The target was ribonuclease 3 from Fusobacteriota, or possibly one domain of it: MKNLLDLEHKLNYYFNDRNLLKNALLHKSLGNERKEYKNQTNERLELLGDAVLDLIVAEYLYKSYKNASEGPIAKLKAMIVSEPILAKISRQIGVGKFLMLSRGEVMSGGRNRESILADSFEAILGAVYIDSNLDEARVFALSHIKQYIDHIEENEDILDFKSILQEYVQKEFKTVPTYELVAERGPDHMKEFEIQVIVGNYKEKAVARNKKKAEQLSAKALCIKLGVKYNEAL

The starting nanobody, numbered sequentially along its chain, was: EVQLVESGGGLVQTGGSLRLSCTASGSLSDFNSMGWYRQVPGTQYELVAGITNGGKTGYEDSVKGRFTISRDNAKNTLYLQMNSLKPEDTGMYYCAGRELYSNGLSWGQGTQVTVSS

Predicted starting complex, target first:
Amino acid sequence: MKNLLDLEHKLNYYFNDRNLLKNALLHKSLGNERKEYKNQTNERLELLGDAVLDLIVAEYLYKSYKNASEGPIAKLKAMIVSEPILAKISRQIGVGKFLMLSRGEVMSGGRNRESILADSFEAILGAVYIDSNLDEARVFALSHIKQYIDHIEENEDILDFKSILQEYVQKEFKTVPTYELVAERGPDHMKEFEIQVIVGNYKEKAVARNKKKAEQLSAKALCIKLGVKYNEAL
Amino acid sequence: EVQLVESGGGLVQTGGSLRLSCTASGSLSDFNSMGWYRQVPGTQYELVAGITNGGKTGYEDSVKGRFTISRDNAKNTLYLQMNSLKPEDTGMYYCAGRELYSNGLSWGQGTQVTVSS
């Protein structure tokens, strides 16, 4: 297939055995349609990739979120490996146009189907694992997932940045953060709150649709400014 | 915005060699992967070689064994060593990088390679 090098480039991974990549892209609809593909479809690679992904993400979260309890971590893991997120990753890579689907599946929109796109990412990860090892699979998976971890964390309040900031500031400066409402904007039913957090000469602001969230976001911004370690680098 | 500038193209006889260079205005690590595309006028662009940040490489079948992609992170420079050149290798060669977190390609201006029979 003339485009496999381009897909490998988009994946940031070049296969030793390109047949593994081809098999990861081979949806069961085509295996049902074409006899020569019947036993080469991506379901076994998907099964393997699901296990590999679970391990990689759980390991990352264990190492990265030392001050979070198991409950929030389990929630974050479940969201990271969810069908919508994996499909979004596949869309950003552009996997859909490389999928090997039956004509009927293509005509029904299969190249953009969330379930097919999510399954294909897991299958590709399974293929990377077989083509190489767990260390390379970890690098591959995390390189595509990391940006979504930050997005999910912000939207789901997984980390308590107010508590993280307070612990750091008490230890380093012998004081506590102060939070102030500095502005309210917009109509009552769509109001936004601007909160400022202050620690000595350091301050940061954030805006959100409720005060509690604005406080958390301002604390996160100040943690970043102060270099507080709350998400250790991969 | 990182800019990419190619050099090293030219006219060469069949069987000859050229080394293309691509210098980035910033860090090469701003890209997930980098590669060399080529275009014969009136045709589609074709990726002929790619390299990851970790140094793993991939090649189109028609150039495998003849072309070698490499990078020097200290000099922010990507290379394409082209050996055993054929008239079919004639085209405009572009350095390109896949930006971190996006689907976008950053492209250079291109350098012409012409292989005479």
């Amino acid at each position: 297939m003339k485009n496999l090098l381009d897909l490998e480039h988009k994946l940031n991974y070049y296969f030793n055995d390109r047949n593994l990549l081809k098999n990861a892209l081979l949806h069961k609809s085509l295996g049902n349609e074409r006899k020569e593909y019947k036993n080469q479809t991506n379901e076994r690679l998907e099964l393997l990739g699901d296990a590999v992904l679970d391990l990689i993400v759980a390991e990352y979260l264990y190492k990265s979120y030392k001050n979070a309890s198991e409950g929030p971590i389990a929630k974050l893991k479940a969201m990271i490996v969810s069908e919508p997120i994996l499909a979004k990753i596949s869309r950003q890579i552009g996997v859909g146009k490389f999928l090997m689907l039956s004509r009927g599946e293509v005509m029904s929109g299969g190249r953009n189907r969330e379930s097919i796109l999510a399954d294909s990412f897991e299958a590709i990860l399974g293929a990377v694992y077989i083509d190489s090892n767990l260390d390379e699979a970890r690098v591959f998976a995390l390189s595509h997932i990391k940006q979504y971890i930050d997005h999910i964390e912000e939207n789901e309040d997984i980390l308590d940045f107010k508590s993280i900031l307070q612990e750091y500031v008490q230890k380093e400066f012998k004081t506590v953060p102060t939070y102030e409402l500095v502005a309210e904007r917009g109509p009552d039913h769509m109001k936004e709150f601007e909160i400022q957090v202050i620690v000595g000469n350091y301050k940061e602001k954030a805006v959100a649709r409720n005060k509690k969230k604005a406080e958390q976001l301002s604390a996160k911004a100040l943690c970043i400014k102060l270099g507080v370690k709350y998400n250790e680098a991969l | 915005e990182v800019q990419l500038v190619e050099s090293g193209g030219g006219l060469v006889q069949t069987g000859g060699s050229l080394r293309l260079s691509c210098t980035a205005s910033g860090s090469l690590s701003d890209f997930n992967s980098m590669g060399w595309y080529r275009q014969v006028p009136g045709t589609q662009y074709e990726l002929v070689a790619g390299i990851t940040n970790g140094g793993k490489t991939g090649y189109e079948d028609s150039v495998k064994g003849r072309f070698t992609i490499s990078r020097d992170n200290a000099k922010n420079t990507l290379y394409l060593q082209m050996n055993s050149l054929k008239p079919e290798d004639t085209g405009m060669y572009y350095c390109a990088g896949r930006e971190l977190y996006s689907n976008g390609l950053s492209w250079g201006q291109g350098t012409q390679v012409t292989v005479s029979s």

All structures and changes in binding described here came from prediction, not experiment.

The first variant, N32V+G58L, was predicted to diminish binding greatly. In the starting nanobody, Asn32 of CDR1 grazed target Asn12, and Gly58 of CDR2 lay just within reach of target Leu5 and Tyr14. The variant could not be placed reliably on the target. Leucine may have been too large for the space beside the glycine, but the two edits were not separated.

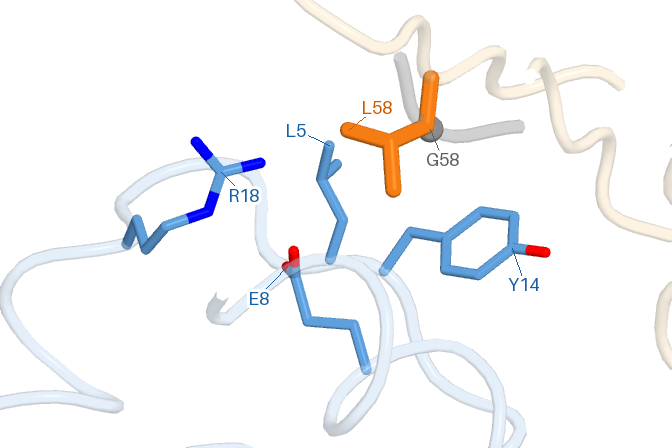
G58L is shown with the old residue in gray, the new side chain in orange, and target Leu5, Glu8, Tyr14 and Arg18 in blue. These views use one predicted model apiece and draw its polar contacts as dashes; some don't hold up in repeat predictions, and the text doesn't count them.

K56R+Y101N was predicted to boost binding greatly and became the baseline. Lys56 in CDR2 had rested against target Tyr13 and Tyr14 and hydrogen-bonded to Asn16. Arginine kept these contacts and added a hydrogen bond to the Tyr14 backbone and a salt bridge to target Glu136, as suits a guanidinium group able to engage several partners. CDR3 position 101 made no lasting contact as either residue, so Arg56 was the likelier cause, although it was not tested alone.

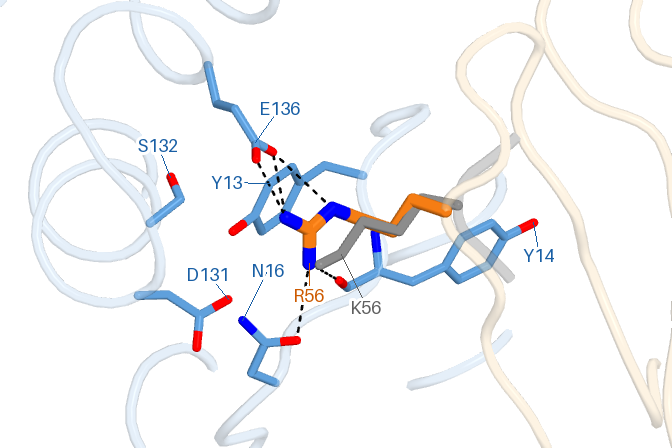
K56R is shown with target Tyr13, Tyr14, Asn16 and Glu136.

T57L, in CDR2, was computed to be unfavorable. Threonine and leucine both only brushed target Tyr14, so the contacts did not explain the loss.

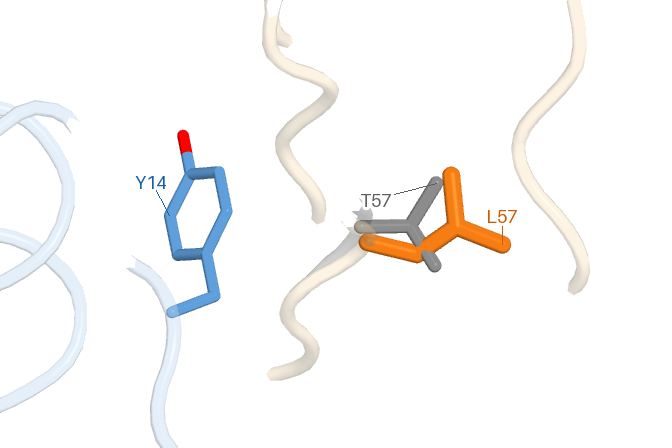
T57L is shown beside target Tyr14.

With N103E, predicted binding was essentially unchanged, and the edit was not kept. Neither residue at this CDR3 position engaged the target consistently, which probably left the new charge without a partner.

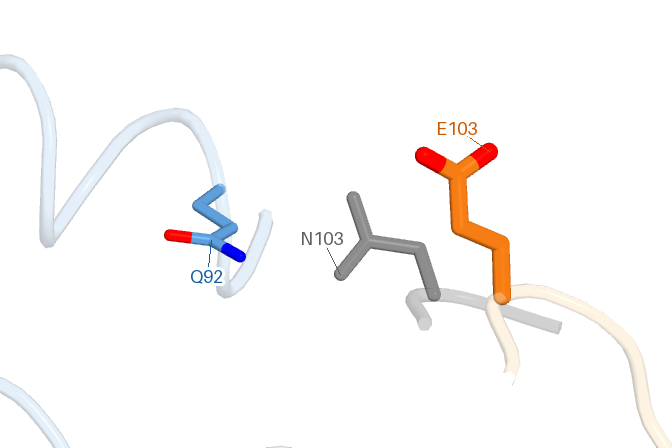
N103E is shown with target Gln92.

The predicted effect of G50V was negative. Valine packed against target Tyr14, which Gly50 of CDR2 had scarcely reached, but binder Thr52 lost its packing against target Asn12. The added bulk may have shifted the loop, gaining one contact at the expense of another.

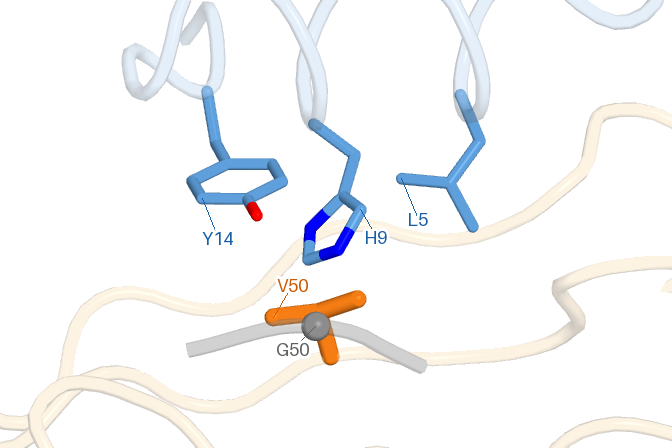
G50V is shown with target Leu5, His9 and Tyr14.

N32G left predicted binding about the same and was not carried forward. Glycine, like asparagine, made only marginal contact with target Asn12. The neighboring binder Ser33 gained packing against target His9 and hydrogen bonds to Asn12, perhaps offset by the cost of ordering a more flexible loop.

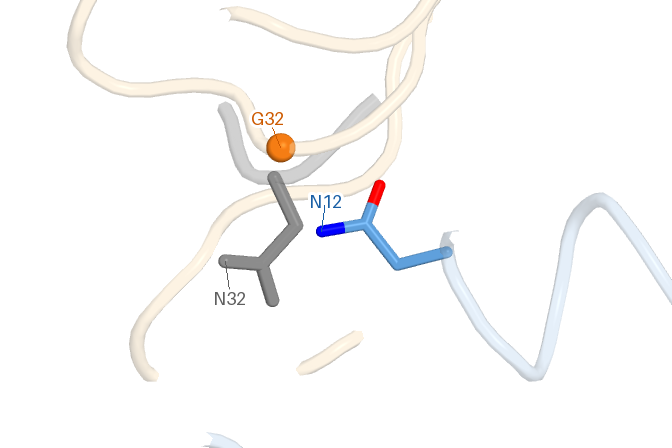
N32G is shown beside target Asn12.

S33I+R56F was predicted to diminish binding. In CDR1, isoleucine exchanged the serine's hydrogen bond to target His9 for packing against His9, Asn12 and Tyr14. Phe56 merely lay against target Glu136, giving up the arginine's salt bridge, hydrogen bonds and tyrosine packing. Elsewhere in the binder, Tyr37 and Arg98 gained hydrogen bonds, while Thr52 lost its packing against target Asn12 and Tyr59 its backbone hydrogen bond to target Arg18. Removal of the arginine plausibly dominated, though the pair could not establish this.

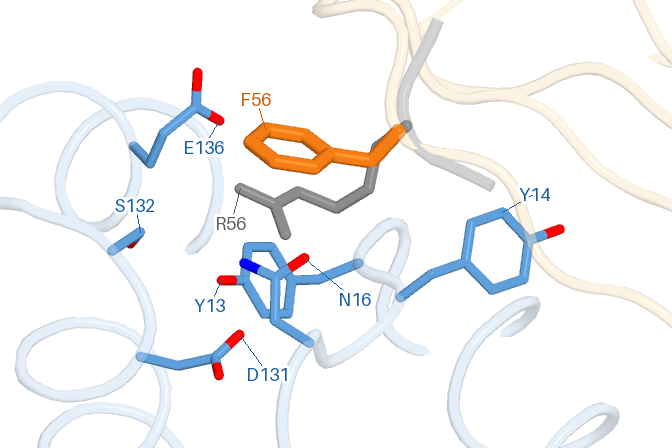
R56F is shown with target Tyr13, Tyr14, Asn16 and Glu136.

G50N+G58Y was computed to be strongly unfavorable. Both CDR2 glycines had lightly touched target Tyr14, and with both enlarged, no dependable bound arrangement emerged. Crowding around that tyrosine was a reasonable inference, but it could not be assigned to either edit.

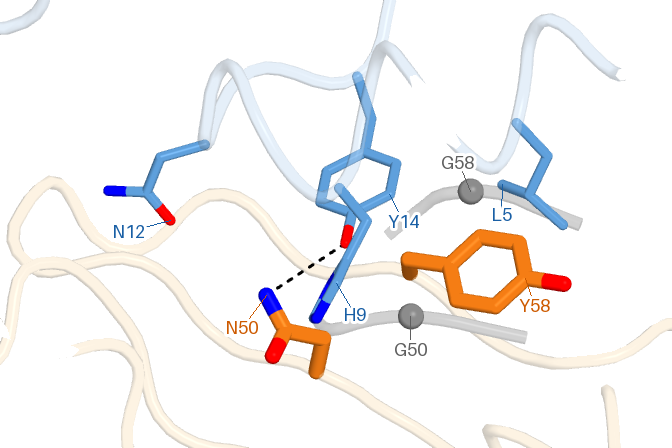
G50N+G58Y is shown with target Leu5, His9, Asn12 and Tyr14.

Predicted binding was reduced by S33Y. Tyrosine packed against target His9 and Asn12 but lacked the serine's hydrogen bond to His9. The large, rigid ring may have fitted too awkwardly to repay that loss.

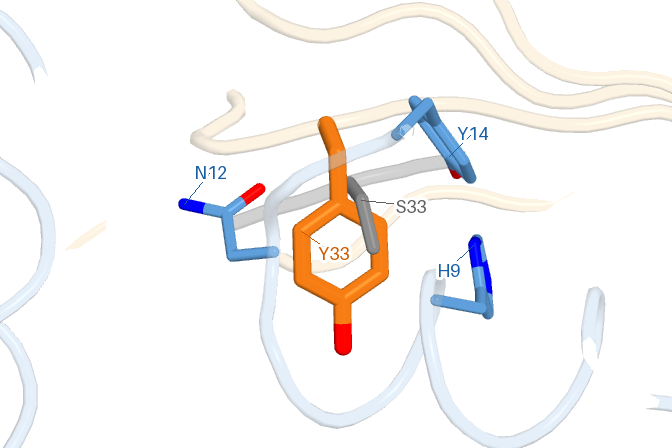
S33Y is shown with target His9, Asn12 and Tyr14.

T57A had a positive predicted effect and joined the baseline. Alanine skimmed target Tyr14 just as threonine had, so the contacts offered no explanation. Taken with the leucine result, it suggested that a small side chain here suited the bound shape of CDR2.

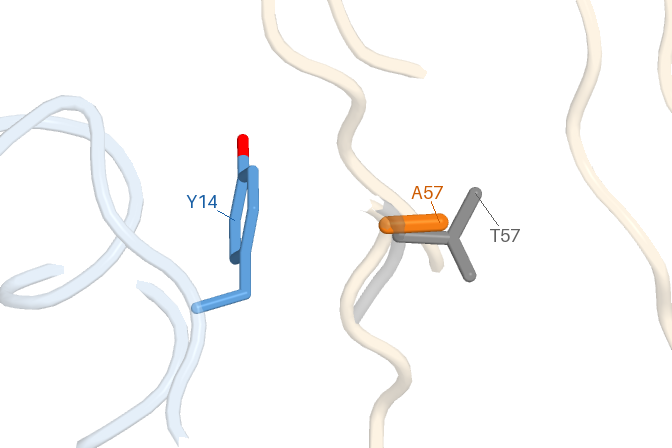
T57A is shown beside target Tyr14.

For T52H+A57W, both in CDR2, the predicted effect was negative. His52 kept the threonine's packing against target Asn12 but not against Tyr14, and Trp57 hardly reached Tyr14 despite its size. Binder Arg56 also stopped packing against that tyrosine, while framework Leu47 gained contacts with target Asn3 and Asp6. A looser hold on Tyr14 may have caused the decline, through either edit or both.

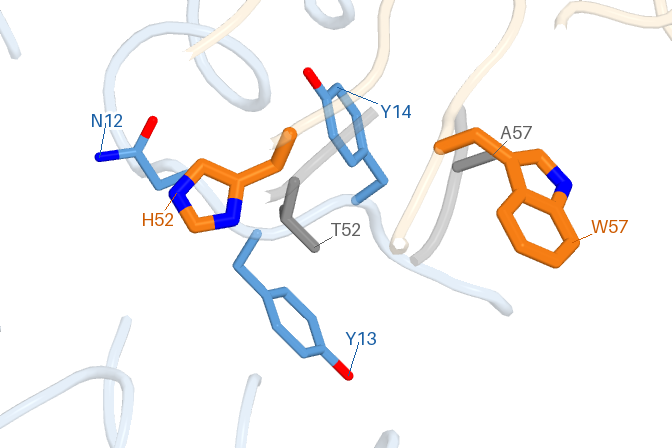
T52H+A57W is shown with target Asn12, Tyr13 and Tyr14.

G58N was predicted to diminish binding. Asparagine hydrogen-bonded to target Glu8 and the Phe15 backbone and packed against Glu8 and Tyr14. Binder Ser33 also gained contacts with target Asn12 and Tyr14, whereas binder Thr52 lost its packing against Asn12. These mostly added contacts did not account for the outcome. Burying a polar amide or losing glycine's backbone freedom may have cost more than they returned.

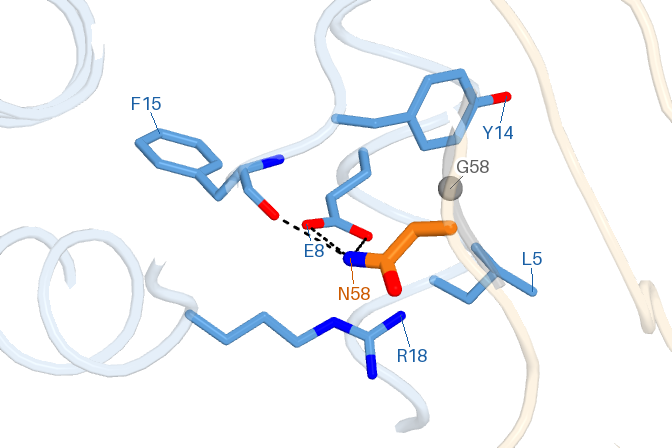
G58N is shown with target Glu8, Tyr14 and Phe15.

R56F alone was computed to be strongly unfavorable. In this baseline, Arg56 packed against target Tyr13 and Tyr14 and hydrogen-bonded to Asn16 and the Tyr14 backbone. Phenylalanine retained only glancing contact with target Tyr14 and Glu136. Despite its tyrosines, this site appeared to prefer a long, positively charged hydrogen-bond donor to another ring.

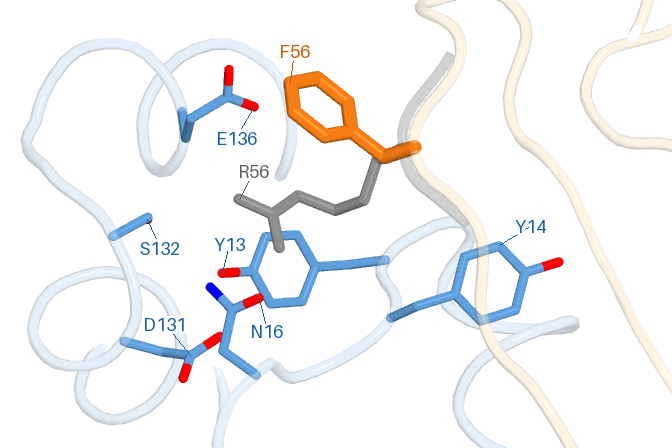
R56F is shown among target Tyr13, Tyr14, Asn16 and Glu136.

With S33V, predicted binding was improved, and the edit was kept. Ser33, which in this baseline hydrogen-bonded to target Asn12, gave way to a valine packed against His9 and Asn12. Arg98 of CDR3 gained hydrogen bonds to Asn12 and the His9 backbone. Against this, binder Thr52 lost its Asn12 packing, and framework Lys64 came near the like charge of target Arg18. Compact valine probably fitted where tyrosine was too bulky, whereas isoleucine, tried only alongside R56F, could not be judged.

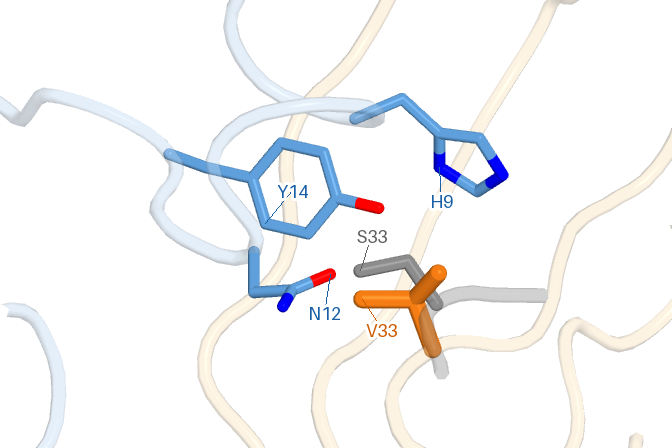
S33V is shown with target His9, Asn12 and Tyr14.

The best design overall, S33V+K56R+T57A+Y101N, had a confidently modelled interface and was predicted to bind far better than the starting nanobody: EVQLVESGGGLVQTGGSLRLSCTASGSLSDFNVMGWYRQVPGTQYELVAGITNGGRAGYEDSVKGRFTISRDNAKNTLYLQMNSLKPEDTGMYYCAGRELNSNGLSWGQGTQVTVSS

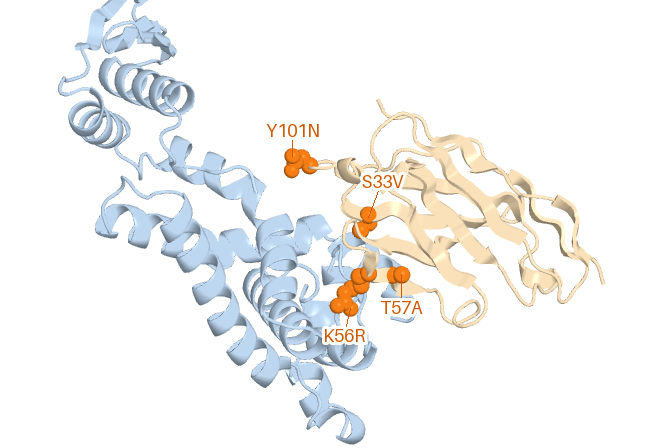
The final complex is shown with the target in pale blue, the binder in pale orange, and side chains that differ from the start as orange spheres.

Overall, the predictions favored a binder that held the target from His9 to Arg18, with CDR2 gathered around Tyr14. Binder position 56 was best served by arginine, which packed against target Tyr13 and Tyr14 while bonding to the Tyr14 backbone, Asn16 and Glu136. Position 33 favored a compact nonpolar side chain against target His9 and Asn12, and position 57 a small one. Unchanged binder residues completed the interface: Leu47 against target Leu5 and His9, Asn32 against Asn12, Thr52 and the Ile51 backbone at Tyr14, Asp61 and the Tyr59 backbone at Arg18, and Arg98 at His9 and Asn12. The predictions argued against aromatic rings at binder positions 33 and 56, bulk at 57, and replacing Gly50 or Gly58, even when the replacement added contacts.